# Nanobody substitutions against a VOC domain-containing protein

An arginine projected from a loop in the middle of the site on this VOC domain-containing protein, between an acidic helix and a short strand that also met the nanobody. All structures and binding effects described here were computed, and none was measured.

Target sequence: MRNEGETPVFRYAHTNIVARDSERLIRFYKEVFHCKSIGETRDLRGPWLDELTGLSGAHITGEHLCLPGYGDDHPTLEIFSYDDMAERGERRVNSCGLAHLAFEVDDVEETLDRVLKAGGCQVGRVVAAEYPGRRAVFVYAGDPEGNIIELQSWRKTDTK

Starting nanobody: EVQLVESGGGLVQPGGSLRLSCAASGFPFGGYWMSWVRQAPGKGLEWVADIQYNGNAKYYVDSVKGRFTISRDNAKKSLYLQMNSLRAEDTAVYYCARILLTPGDEIYIYHRGQGTLVTVSS

Structure prediction before any mutation:
Amino acid sequence: MRNEGETPVFRYAHTNIVARDSERLIRFYKEVFHCKSIGETRDLRGPWLDELTGLSGAHITGEHLCLPGYGDDHPTLEIFSYDDMAERGERRVNSCGLAHLAFEVDDVEETLDRVLKAGGCQVGRVVAAEYPGRRAVFVYAGDPEGNIIELQSWRKTDTK
Amino acid sequence: EVQLVESGGGLVQPGGSLRLSCAASGFPFGGYWMSWVRQAPGKGLEWVADIQYNGNAKYYVDSVKGRFTISRDNAKKSLYLQMNSLRAEDTAVYYCARILLTPGDEIYIYHRGQGTLVTVSS
């Protein structure tokens, strides 16, 4: 039973990636991170989309993907291609704007191997960091289109 | 199966040069950072140099800066170490490796080859 009188809850709905090849990029996230398609494949166009985007003749195709670690009521990763896309320069970890997605995984090295076998790259070194009672392993990687992904894993340690 | 095969080691006089090579197979070499590590007789492993997957970023241990150059050719799945102005303390078995860096300079090796011996002696 939900609490009466609570303020409306804001919900994070999704992050979007505009992909050069949305079909390939969707496969990457499904294979590496076990994301699953949610809803129908999108095929969007019309005056309403032009008004929404501020573009002329916009046509979008793609999908929403469920993110791992959540139930049915979850934010998604939305991956779209436009027929007519603006070009983007090389992405770096410190480029201004939306910078990276992060996934907590069981084993960073195993996941990095899957990333690379699926066409990604290792942007930075694999590093360990020590915290009180915990140890983390991190890496910045890239998906097949150069979008930055952080992989992280955590293990408890005996600090005594 | 990951394979890394080092070559190019040998006996050289102080001040001389060698070029080490590493042939890689069994993994997507062009997507990974690669490293050279070395082990002097009776000593532990020492990190020497790293190179980013695309060759843009390169890092070196202080003792070899200005003398050693790491490089790669992703089309040939090969990693290189040009060693100039060699000194006796550079004597070691050199390994082509994938590593994890830890705080405090400890290294963990995910993969390495059998190594190639470099001996710097007059």

Numbering runs sequentially along each chain, without an antibody scheme. Every substitution was in the binder.

## CDR1 and the central loop

Leucine in place of Trp33 raised predicted binding. In CDR1, the tryptophan had lain along the target loop from Gln122 to Arg125, hydrogen bonding to its backbone. Leucine kept the main-chain bond to target Gln122 and covered only Gln122 and Gly124, so a smaller nonpolar group may have fitted more easily. This variant became the current lead.

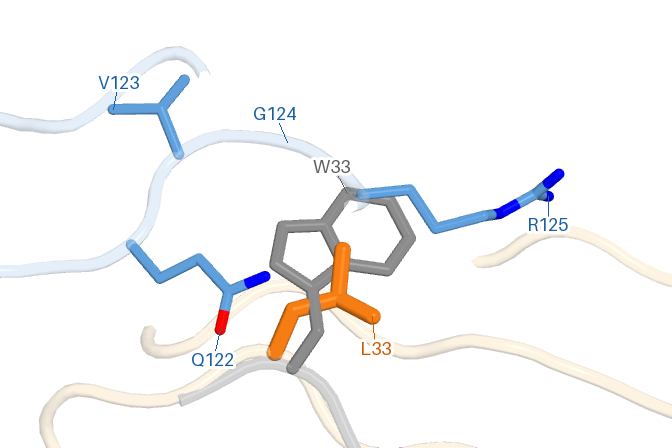
Leucine (orange) in place of Trp33 (gray), with target Gln122 through Arg125 (blue). In every panel, a dashed line is a polar contact in that particular model; the text counts only contacts that most of the models share.

## CDR3, the strand and the acidic helix

The variant with glycine in place of Asn56 and serine in place of Pro103 was predicted to bind about as well as the current lead. In CDR2, Asn56 had only grazed target Glu90. In CDR3, serine traded proline's packing along target Ala128 to Glu130 for a backbone hydrogen bond with Ala128, possibly an even exchange. The lead was unchanged.

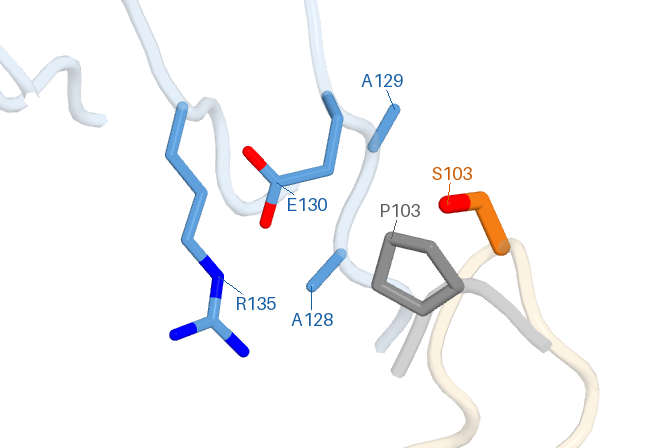
Serine in place of Pro103, with target Ala128, Ala129, Glu130 and Arg135.

With serine in place of Pro103 and lysine in place of Tyr110, the binder was expected to bind better. Serine scarcely reached target Ala128. Further along CDR3, tyrosine had rested against target Glu109 and Val126, whereas lysine formed salt bridges with Glu109 and Asp113. Binder Arg98 also gained a bridge to Asp113. Positive charge facing the acidic helix was a likely explanation, although lysine was not tested alone. Both substitutions were carried forward.

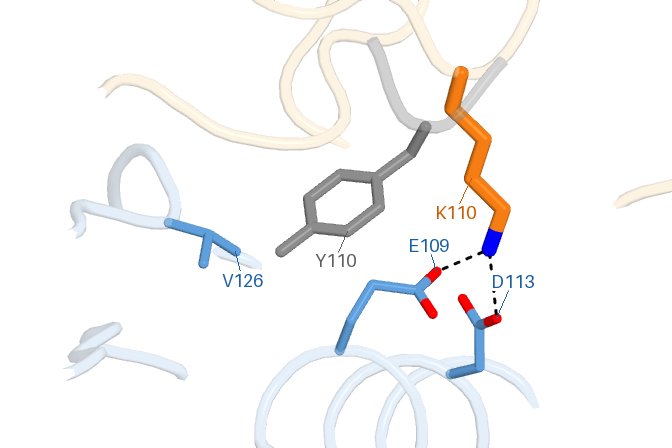
Lysine in place of Tyr110, with target Glu109, Asp113 and Val126.

The binder bearing tyrosine in place of Gly31 and alanine in place of Thr102 was predicted to hold the target far less well than the current lead. Gly31 in CDR1 had paired backbone to backbone with target Gln122. Thr102 in CDR3 had done likewise with target Val126 and Ala128 while hydrogen bonding to Arg125. The variant could not be placed reliably on the target, leaving the cause unresolved, and it was dropped.

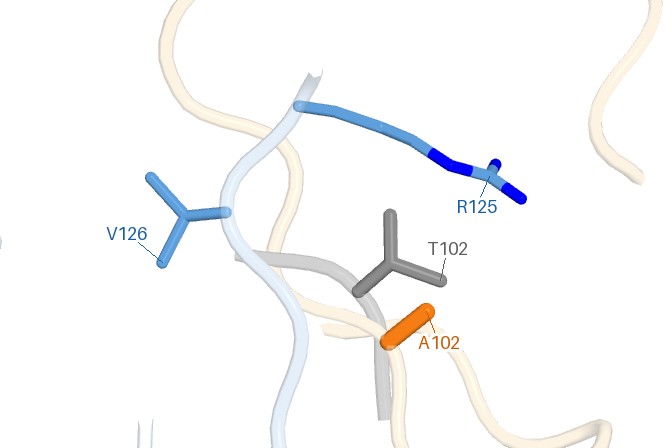
Alanine in place of Thr102, with target Arg125 and Val126.

Histidine in place of Tyr53, assessed with tyrosine in place of Lys110, underperformed the current lead in modelled binding. The CDR2 histidine stayed against target Cys121 and added a hydrogen bond to the Gln122 backbone. Tyrosine gave up lysine's salt bridges, and binder Arg98 lost its bridge to target Asp113. This again suggested that charge pairing at the helix mattered. The pair was not kept.

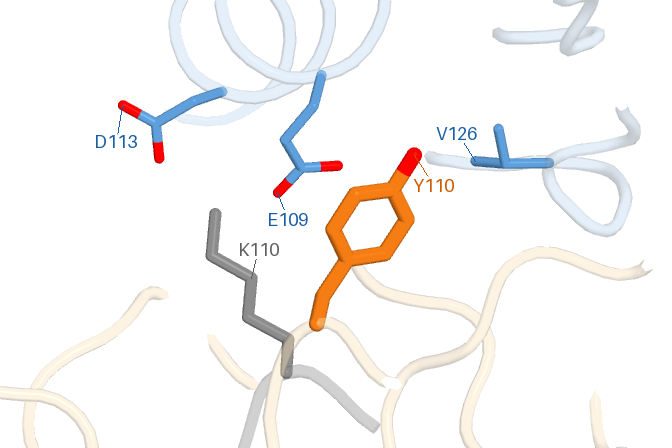
Tyrosine in place of Lys110, with target Glu109, Asp113 and Val126.

## CDR1 where the helix meets the loop

For valine in place of Gly31, the predicted direction of binding was downward. Valine kept the backbone bond with target Gln122 and added packing against Leu116 and Cys121. However, binder Leu33 lost its own bond to Gln122, and binder Arg98 its bridge to target Asp113. The added bulk may have displaced neighbouring contacts, and glycine stayed.

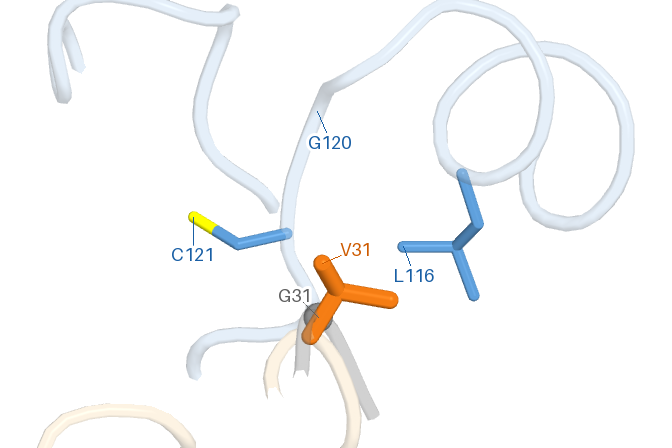
Valine in place of Gly31, with target Leu116, Gly120 and Cys121.

Threonine in place of Gly31 lowered computed binding. It preserved the backbone bond with target Gln122 and touched Gly120, but binder Thr102 now merely rested against target Arg125 without hydrogen bonding. Since polar and nonpolar replacements had both fallen short, the position probably depended on glycine's small size or backbone freedom. The lead was retained.

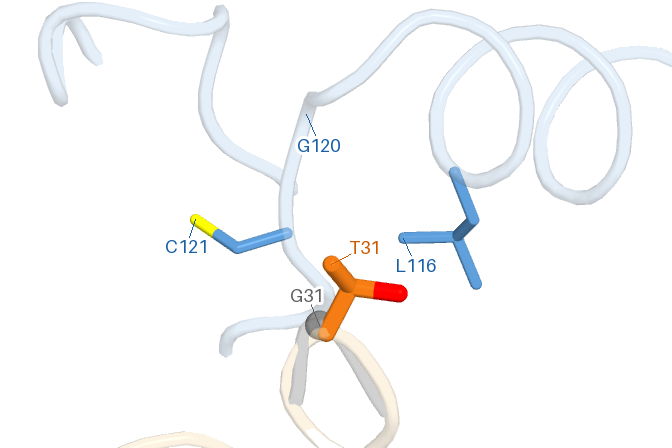
Threonine in place of Gly31, with target Leu116, Gly120 and Cys121.

The variant with threonine in place of Tyr32, histidine in place of Tyr53 and glycine in place of Ile99 was predicted to bind far better. Threonine largely withdrew from target Leu116, while binder Pro28 settled against Leu116 and Lys117 of that helix. Histidine kept the contact with target Cys121. In CDR3, glycine lost isoleucine's faint contact with target Arg125, and neighbouring Leu100 packed there instead. Smaller side chains may have let the loops seat better, but no single substitution could be credited. All three entered the current lead.

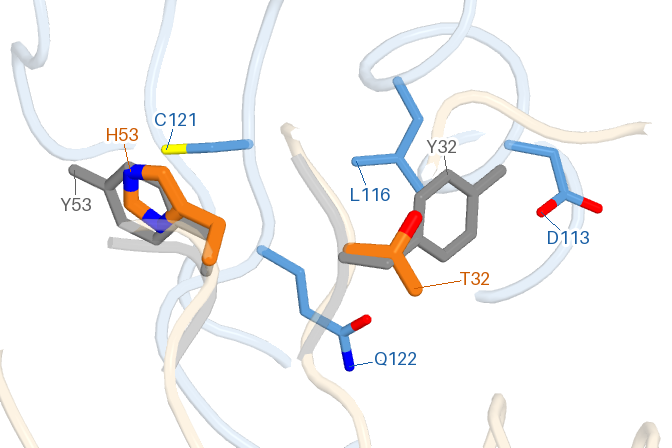
Threonine in place of Tyr32 and histidine in place of Tyr53, with target Asp113, Leu116, Cys121 and Gln122.

## Target Arg125 and its surroundings

With phenylalanine in place of Leu33, isoleucine in place of Leu101 and tyrosine in place of Lys110, the binder was expected to bind far worse. Phenylalanine spread across target Gln122 to Arg125 but lost the main-chain bond to Gln122. The CDR3 isoleucine kept target Val126 and reached Glu109, while tyrosine forfeited the bridge to Asp113. Binder Thr102 also lost its bond to target Arg125. Extra packing apparently could not replace these polar contacts, and the variant was set aside.

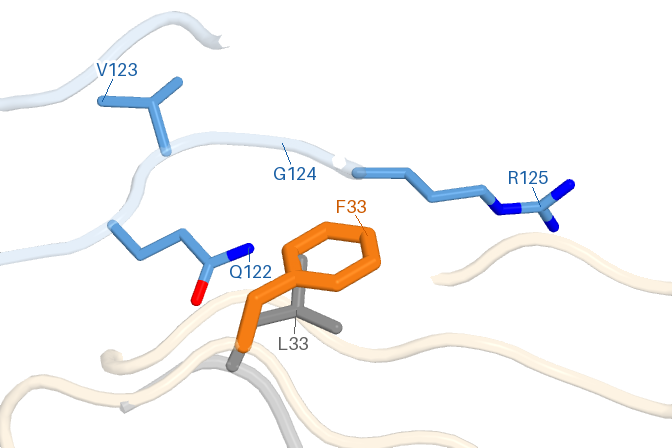
Phenylalanine in place of Leu33, with target Gln122 through Arg125.

The binder bearing lysine in place of Arg98 and phenylalanine in place of Leu100 was modelled as sticking far less well than the current lead. Both CDR3 positions kept their target partners, Asp113 for the lysine and Arg125 for the phenylalanine. The visible loss was the hydrogen bond from binder Thr102 to Arg125, perhaps disturbed by the larger ring, though this hardly explained so large a drop. Neither substitution was kept.

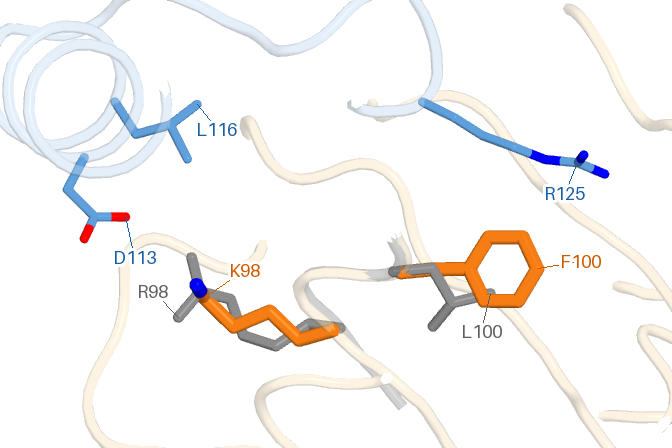
Lysine in place of Arg98 and phenylalanine in place of Leu100, with target Asp113, Leu116 and Arg125.

Assessed together, aspartate in place of Asn56 and arginine in place of Ile107 fell far below the current lead in predicted binding. Asn56 had by now been hydrogen bonding to target Glu90, and aspartate set a negative charge beside that acid. The CDR3 arginine found no stable partner where isoleucine had brushed target Arg125. Binder Thr102 lost its bonds to target Arg125, Val126 and Ala128. Repulsion at either position could have contributed, and the lead stood.

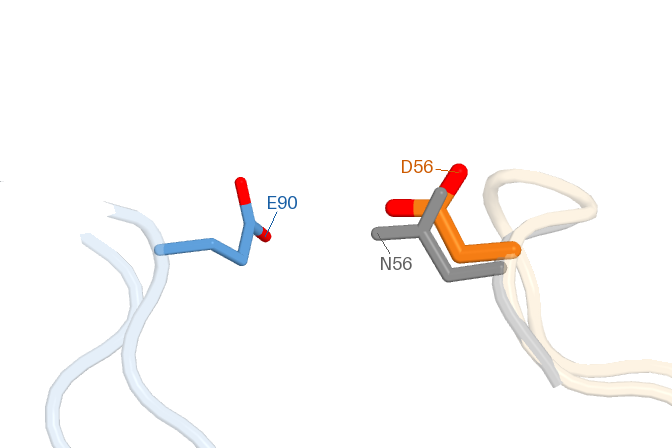
Aspartate in place of Asn56, with target Glu90.

For glutamate in place of Ile107, computed binding went sharply downward. Isoleucine had been just within reach of target Arg125, yet glutamate formed no salt bridge or other lasting contact. The contacts did not explain the result; isoleucine may have supported the shape of CDR3 in a way that charged residues could not. Isoleucine was retained.

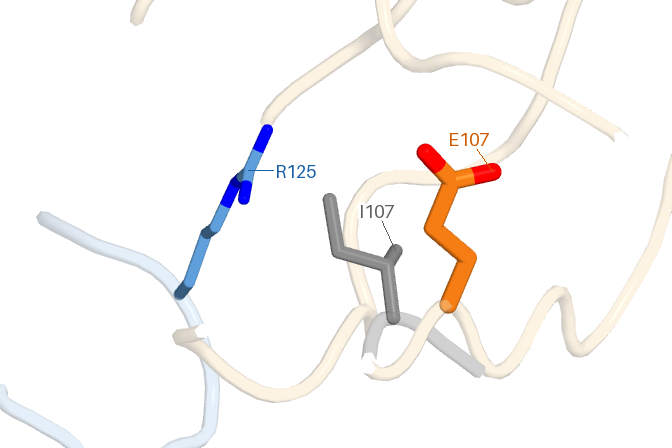
Glutamate in place of Ile107, with target Arg125.

Histidine in place of Leu33, isoleucine in place of Thr102 and tyrosine in place of Ser103 greatly lowered predicted binding. Histidine reproduced leucine's contacts, and tyrosine gained packing and hydrogen bonds with target Glu130 and Arg135. Isoleucine, lacking a hydroxyl, only leaned on target Arg125, and the backbone pairing with Val126 and Ala128 disappeared. That loss plausibly outweighed the gains at the rim, and the variant was not adopted.

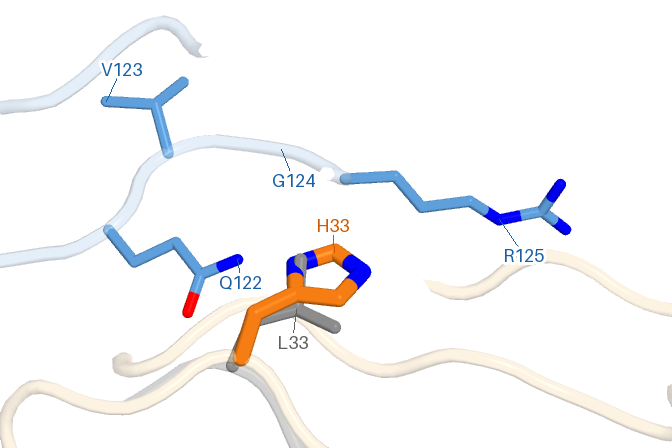
Histidine in place of Leu33, with target Gln122 through Arg125.

The variant with leucine in place of Asp50 and isoleucine in place of Leu101 was predicted to bind far worse. Isoleucine again touched target Glu109 as well as Val126. In CDR2, leucine removed the salt bridge to target Arg125, which also lost its packing with binder framework residue Trp47 and its hydrogen bond with binder Thr102. Aspartate may have held the arginine in position for these partners. The lead was unchanged.

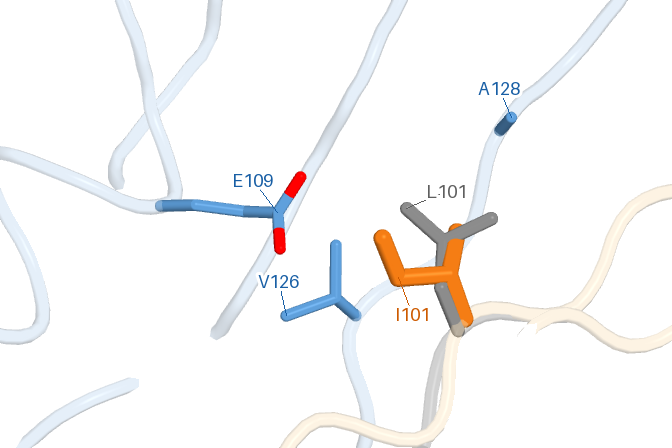
Isoleucine in place of Leu101, with target Glu109, Val126 and Ala128.

With lysine in place of Leu33 and asparagine in place of Gly104, the binder was expected to bind far worse. Lysine still lay against target Gln122 and Gly124 but lost the main-chain bond, and binder Trp47 parted from target Arg125. The CDR3 asparagine merely shifted a glancing contact from target Ala128 to Glu130. A positive charge near the target arginine was a possible cause. Neither substitution was kept.

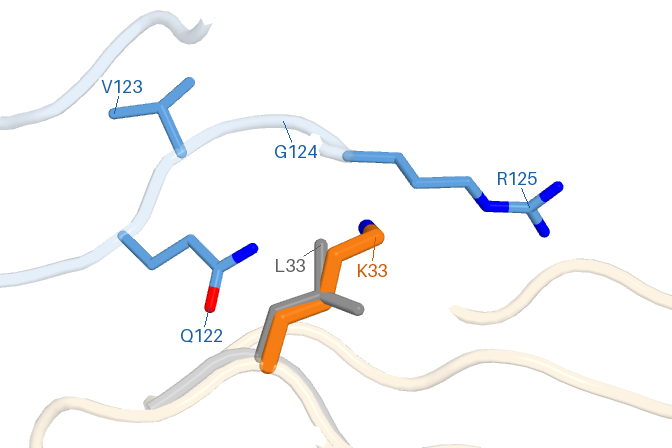
Lysine in place of Leu33, with target Gln122 through Arg125.

## The whole interface

The best design overall carried Thr32, Leu33, His53, Gly99, Ser103 and Lys110. It was predicted to bind far better than the starting nanobody, with a confidently modelled interface.

Final nanobody: EVQLVESGGGLVQPGGSLRLSCAASGFPFGGTLMSWVRQAPGKGLEWVADIQHNGNAKYYVDSVKGRFTISRDNAKKSLYLQMNSLRAEDTAVYYCARGLLTSGDEIYIKHRGQGTLVTVSS

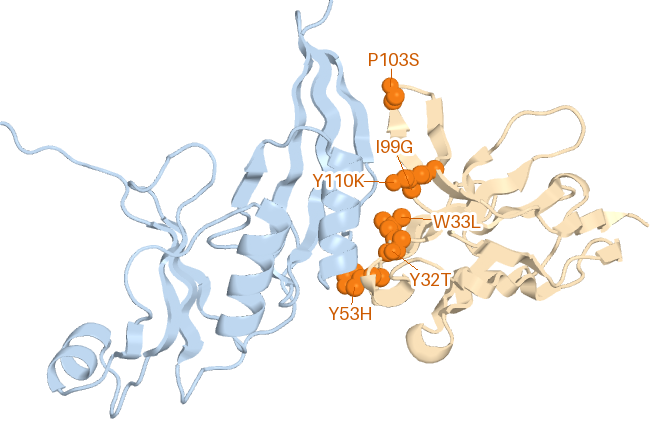
The final complex, with the target pale blue, the binder pale orange and side chains that differ from the start as orange spheres.

The predictions favored a binder that surrounded target Arg125 with an acid at binder position 50, a threonine hydroxyl at 102 and nonpolar packing from Trp47 and Leu100. On either side, they favored backbone hydrogen bonds, from binder Gly31 and Leu33 to target Gln122 and from binder Thr102 to target Val126 and Ala128. The acidic helix was best met by the binder's positive Arg98 and Lys110, and target Glu90 by neutral Asn56. Leucine was preferred to tryptophan at binder position 33, and smaller residues at 32, 53 and 99 were favored as a group.

The predictions disfavored adding a side chain at binder position 31 or glutamate at 107. Combined substitutions also argued against like charges near target Glu90 or Arg125, and against gaining packing at the expense of the salt bridges and backbone bonds.